User: How does a nanobody grip a surface that mixes oily and aromatic side chains, which favor burial, with charged ones, which need water or a polar partner? The target is a Streptomyces type II toxin-antitoxin system toxin of the RelE/ParE family.

Target sequence: MYKLRYSPPVEAVWDSLPDQARDEFTRAIAAACDDPWKHTKPRGEDPRDVRRILHLQHTVAGLLIMEAATFGRIYVDSLDYLS

Starting nanobody: EVQLVESGGGLVQPGGSLRLSCAASGRTSSSYIIGWFRQAPGQEREFVALILLVNGSADYSDSAKGRFTISRDNAKNTVYLQMNSLKPEDTGVYFCAARLLLSSSYRYWGQGTQVTVSS

Model: In the starting model, the binder's CDR3 loop lays Leu100, Leu101 and Leu102 around target Trp14. In CDR1, binder Arg27 forms a salt bridge with target Asp19, while Val54 of CDR2 rests on target Thr26, Arg27 and Ala30. Numbering is sequential along each chain, not an antibody scheme. Every structure and binding effect here is inferred by computation rather than observed.

User: The start is our working design, and substitutions are always in the binder. True or false: L100V changes binding very little.

Model: False; predicted binding deteriorates sharply. Leu100 lies against target Trp14 and Arg22, and with the shorter, branched valine no reliable complex emerges. The contacts alone don't explain so large an effect. Leucine stays.

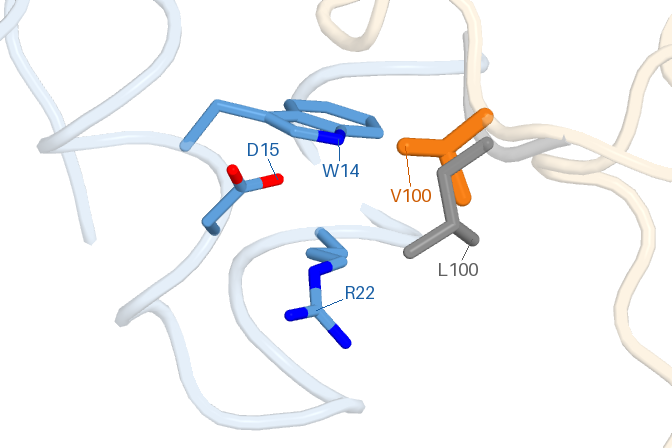
L100V overlaid on the earlier pose near target Trp14 and Arg22, with the old side chain gray, the new one orange and target residues blue. These views use one predicted model apiece and draw its polar contacts as dashes; the description keeps to bonds found in a majority of the models.

User: Does pairing N55T with L101F help or hurt?

Model: It is predicted to hurt badly, and both are dropped. Asn55 in CDR2 only grazes target Met1 and Ala30, whereas Leu101 nestles among target Leu4, Trp14 and Thr26. The variant has no dependable pose. A rigid ring may fit poorly in leucine's place, though the two substitutions can't be separated.

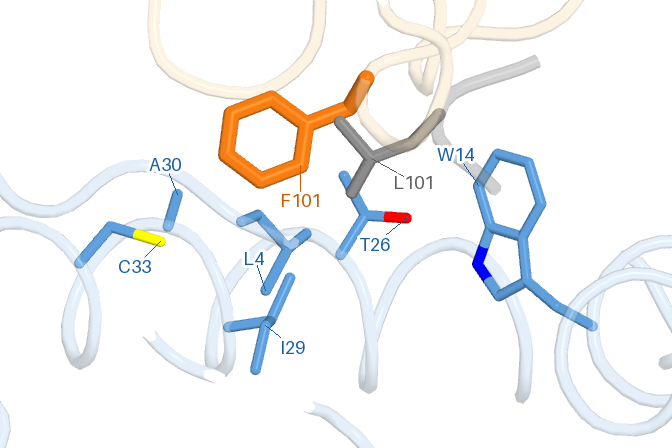
L101F beside target Leu4, Trp14 and Thr26.

User: In your view, do S30V and S57N push affinity up or down?

Model: Up, by prediction, and both enter the working design. In CDR1, Ser30 skims target Asp23 and Thr26; valine settles against Asp23, and neighboring binder Ser29 gains a hydrogen bond to that aspartate. Position 57 in CDR2 only brushes target Met1 either way. This suggests CDR1 supplies the gain, without isolating it.

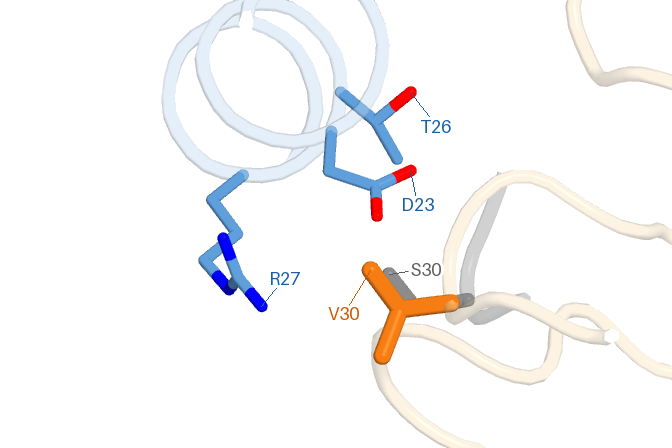
S30V near target Asp23, Thr26 and Arg27.

User: Suppose the working design acquires S29T. Which way does binding move?

Model: Upward, most likely, and the substitution is kept. Both serine and threonine hydrogen-bond to target Asp23, so the contacts show no clear cause. Threonine's extra methyl group may help hold the hydroxyl in position.

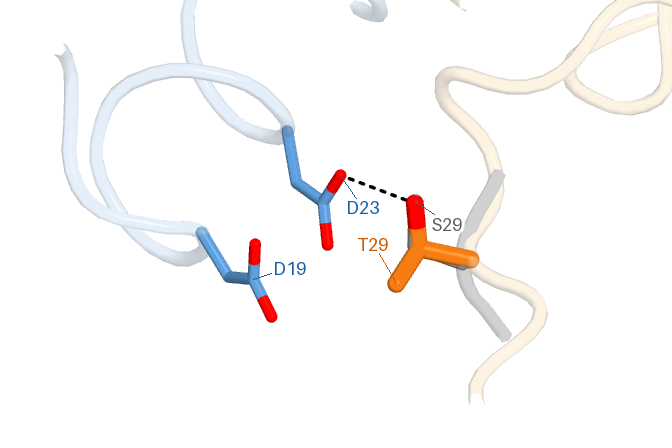
S29T near target Asp19 and Asp23.

User: True or false: N57R makes little difference.

Model: True, as modelled. Asn57 hardly reaches target Met1, while the longer arginine lies against it. Contact with a chain end, often a mobile region, apparently adds little. Asparagine stays.

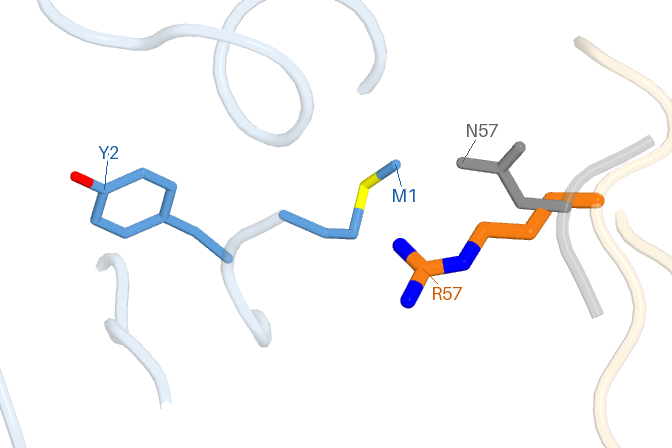
N57R beside target Met1 and Tyr2.

User: Do L100G and R107K together help or hurt?

Model: Neither, in the prediction, so they aren't adopted. Glycine gives up leucine's packing on target Trp14 and Arg22, keeping only a glancing contact with Trp14. Binder Ser31 now leans on Arg22 but loses its hydrogen bonds to target Asp23, Thr26 and the Arg22 backbone. Position 107 in CDR3 has no lasting contact either way. Leucine's bulk thus looks dispensable, which makes the valine result more puzzling.

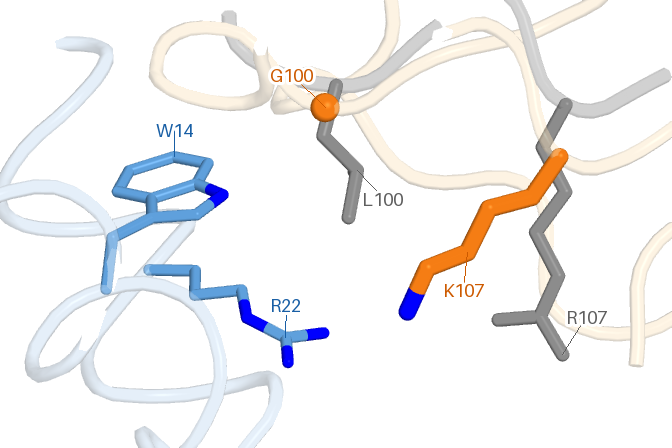
L100G and R107K, with target Trp14 and Arg22.

User: Would you expect S31P with L102V to raise or lower affinity?

Model: Lower it steeply, by prediction; no credible pose remains, and neither is retained. Ser31 packs against target Trp14 and Thr26 and makes the hydrogen bonds just described, while Leu102 sits among target Leu4, Tyr6, Trp14 and Phe25. Proline constrains the backbone and valine has less reach, so either could be responsible.

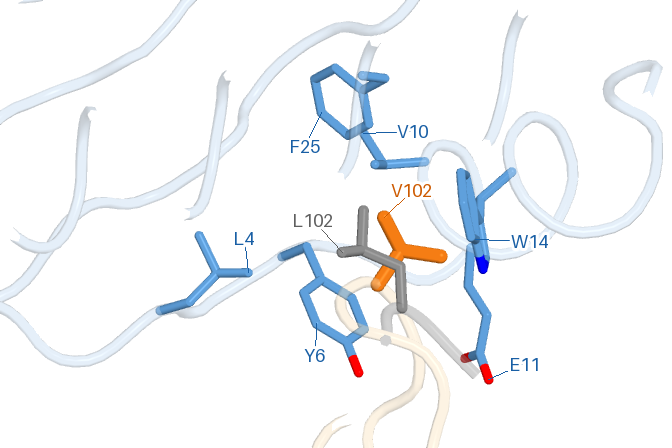
L102V among target Leu4, Tyr6, Trp14 and Phe25.

User: If the working design takes L102N alone, where does binding go?

Model: Far downward, most likely, so Leu102 stays. Asparagine is close to leucine in size, yet the model finds no convincing complex. Burying its amide among target Leu4, Tyr6, Trp14 and Phe25 would presumably cost hydrogen bonds to water with little in return.

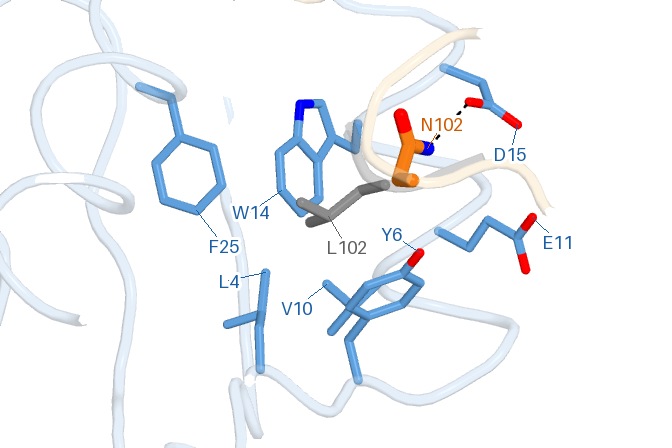
L102N with target Leu4, Tyr6, Trp14 and Phe25.

User: True or false: T28I with L100G leaves binding much the same.

Model: False; predicted binding improves, and both are carried forward. Gly100 again only grazes target Trp14, and binder Ser31 again trades its hydrogen bonds for packing against target Arg22. Neither threonine nor isoleucine at CDR1 position 28 touches the target steadily. Since L100G was neutral alongside R107K, Ile28 may contribute indirectly, but the contacts don't show how.

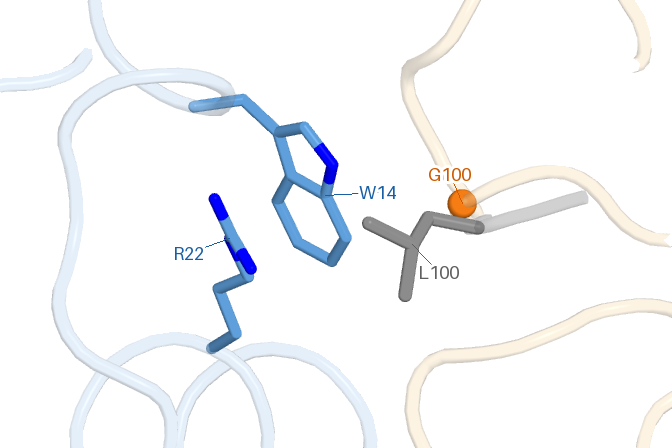
L100G beside target Trp14 and Arg22.

User: Does reverting with T29S and V30S help or hurt?

Model: It hurts greatly in the model, and the working design stands. Ser29 keeps the hydrogen bond to target Asp23 but loses threonine's packing there, and Ser30 only skims Asp23 and Thr26 where valine sat snugly against the aspartate. Close packing around Asp23 seems to matter beyond the hydrogen bond itself.

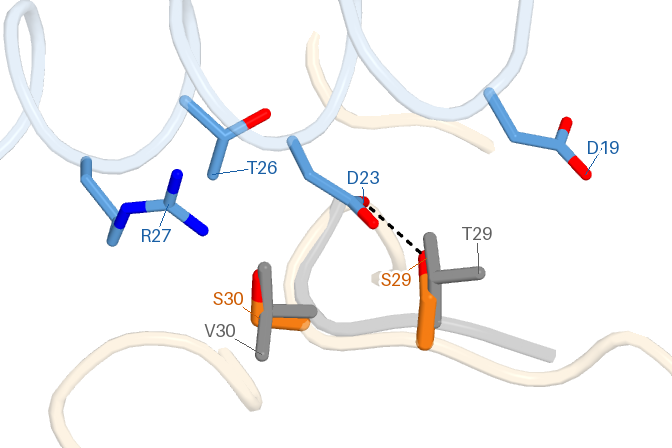
T29S and V30S near target Asp19, Asp23 and Thr26.

User: What is your reading of L101D with L102E: affinity up or down?

Model: Far down, by prediction, with no trustworthy pose, so both leucines remain. Together they cover target Leu4, Tyr6, Trp14, Phe25 and Thr26. Carboxylates are costly to strip of water, and this largely nonpolar patch probably can't compensate.

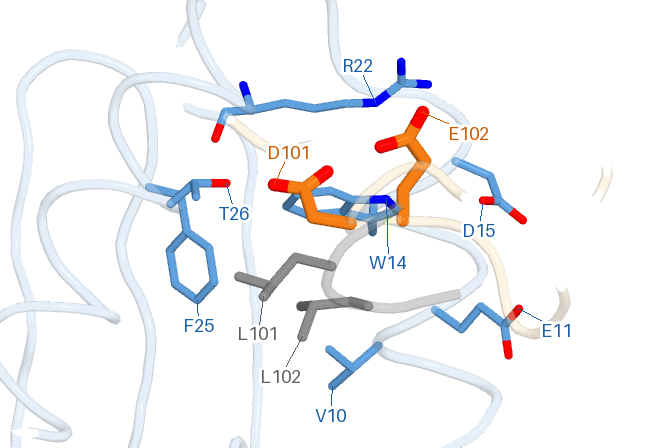
L101D and L102E overlaid on the earlier pose, with target Trp14, Phe25 and Thr26.

User: Imagine adding R27G and S31R. Which direction does binding take?

Model: Sharply downward, most likely, and neither is kept. Binder Arg27 pairs with target Asp19, despite the like charge of target Arg22 nearby, and Ser31 rests on target Trp14 and Arg22. The variant can't be placed reliably. Losing the salt bridge or putting another positive charge against Arg22 could each explain it.

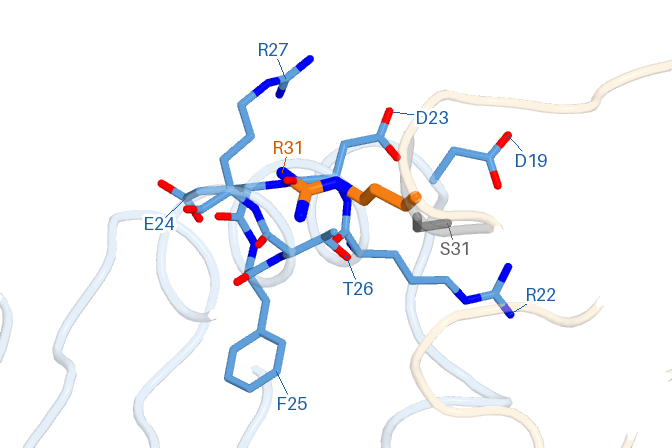
S31R overlaid on the earlier pose near target Asp19, Arg22 and Asp23.

User: True or false: G100T with S104G has little effect.

Model: True, computationally, so the working design is unchanged. Threonine packs against and hydrogen-bonds to target Trp14, which glycine scarcely touches, and binder Arg99 gains a hydrogen bond to target Tyr6. Position 104 loses its side-chain hydrogen bond to target Glu11 but keeps the backbone one. Gains and losses may cancel. Threonine branches like valine, so branching alone seems not to explain the L100V result.

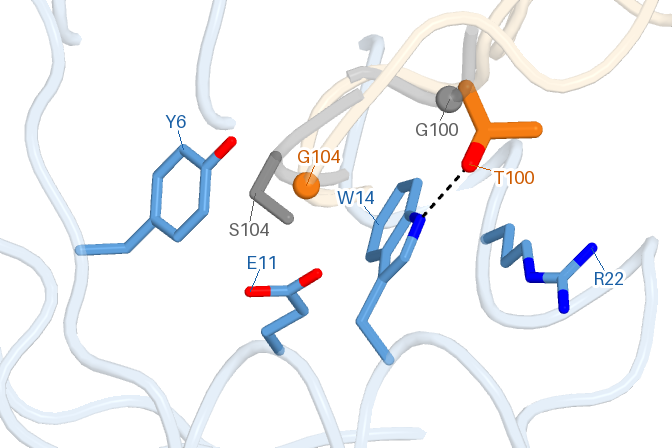
G100T and S104G with target Tyr6, Glu11 and Trp14.

User: Does V30D help or hurt?

Model: It is expected to hurt severely, and valine stays. Val30 packs against target Asp23, whereas aspartate makes only faint contact with Asp23 and Thr26. It loses packing, as serine does, and probably adds repulsion between neighboring carboxylates.

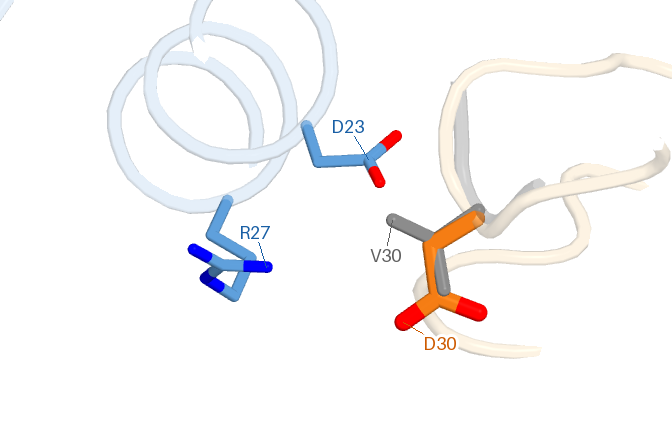
V30D near target Asp23 and Arg27.

User: Do you think S31Q moves affinity up or down?

Model: Neither direction, the prediction suggests, and serine remains. Glutamine preserves the packing on target Trp14 and Arg22, adding hydrogen bonds to target Asp19 and Arg22 and a backbone one to Asp23. These may merely replace bonds to water while tying down a flexible side chain.

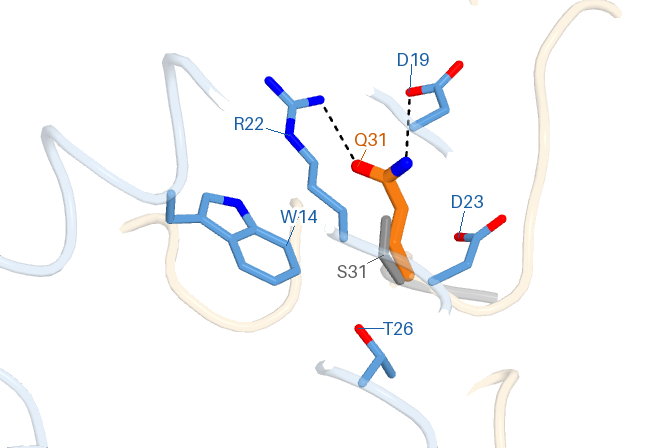
S31Q among target Trp14, Asp19, Arg22 and Asp23.

User: Were the working design to gain L102Y and S104R, how would binding shift?

Model: Strongly downward, most likely, and both are set aside. Leu102 fills the patch of target Leu4, Tyr6, Trp14 and Phe25, and Ser104 holds target Glu11 through backbone and side chain. No well-defined complex survives. Arginine could in principle pair with Glu11, so an oversized tyrosine is a plausible cause, though it isn't isolated.

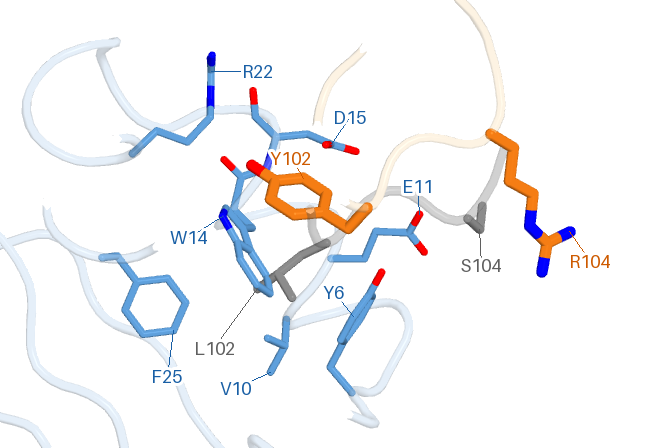
L102Y and S104R with target Tyr6, Glu11, Trp14 and Phe25.

User: True or false: G100N with L101W barely alters binding.

Model: False; predicted binding falls a long way, and neither is adopted. Asn100 lies against target Trp14 more fully than glycine does. Trp101 keeps target Leu4 and Thr26 and reaches Ile29, Ala30 and Cys33, but loses leucine's contact with Trp14. Binder Ser31 shifts from target Arg22 to Thr26, and Ser103 gains a hydrogen bond to target Asp15. The large ring may disturb the fit despite these new contacts, though Asn100 could share the blame.

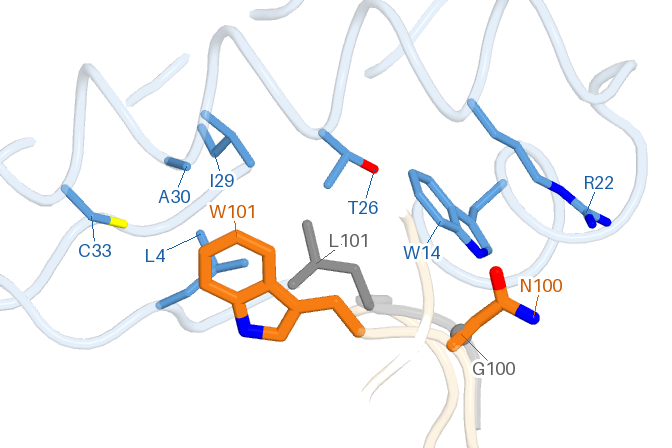
G100N and L101W with target Leu4, Trp14, Thr26 and Ala30.

User: Which design comes out best overall?

Model: The one carrying T28I, S29T, S30V, S57N and L100G. It is predicted to bind far better than the start, with a confidently modelled interface.

Final nanobody: EVQLVESGGGLVQPGGSLRLSCAASGRITVSYIIGWFRQAPGQEREFVALILLVNGNADYSDSAKGRFTISRDNAKNTVYLQMNSLKPEDTGVYFCAARGLLSSSYRYWGQGTQVTVSS

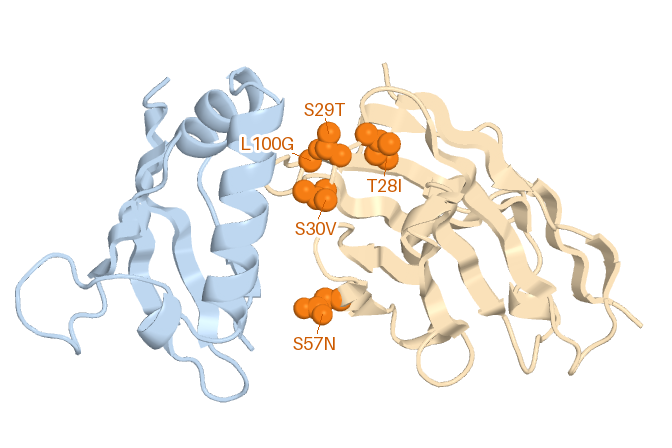
The final complex, with the target pale blue, the binder pale orange and side chains that differ from the start as orange spheres.

User: What does this target want from a binder?

Model: The predictions favor leucines at binder positions 101 and 102, covering the nonpolar patch around target Trp14. Every variant that replaces either with a polar, charged, smaller or aromatic residue fares much worse, though only L102N is tested alone.

At target Asp23, they favor Thr29, which both hydrogen-bonds and packs, beside a compact nonpolar Val30. Avoid aspartate at 30 or serines at both. The favored design also keeps binder Arg27 paired with target Asp19, Val54 against the helix bearing target Thr26 and Ala30, and the backbones of binder Ser103 and Ser104 bonded to target Tyr6 and Glu11.

Position 31 accepts serine or glutamine, while proline and arginine appear only in poorly performing pairs. Position 100 can be glycine, but valine is disfavored in the starting design. Ile28 may help without touching the target. Extra contacts from positions 31 and 57 bring no predicted gain, so the emphasis falls on preserving the leucine pair and fitting closely around target Asp23.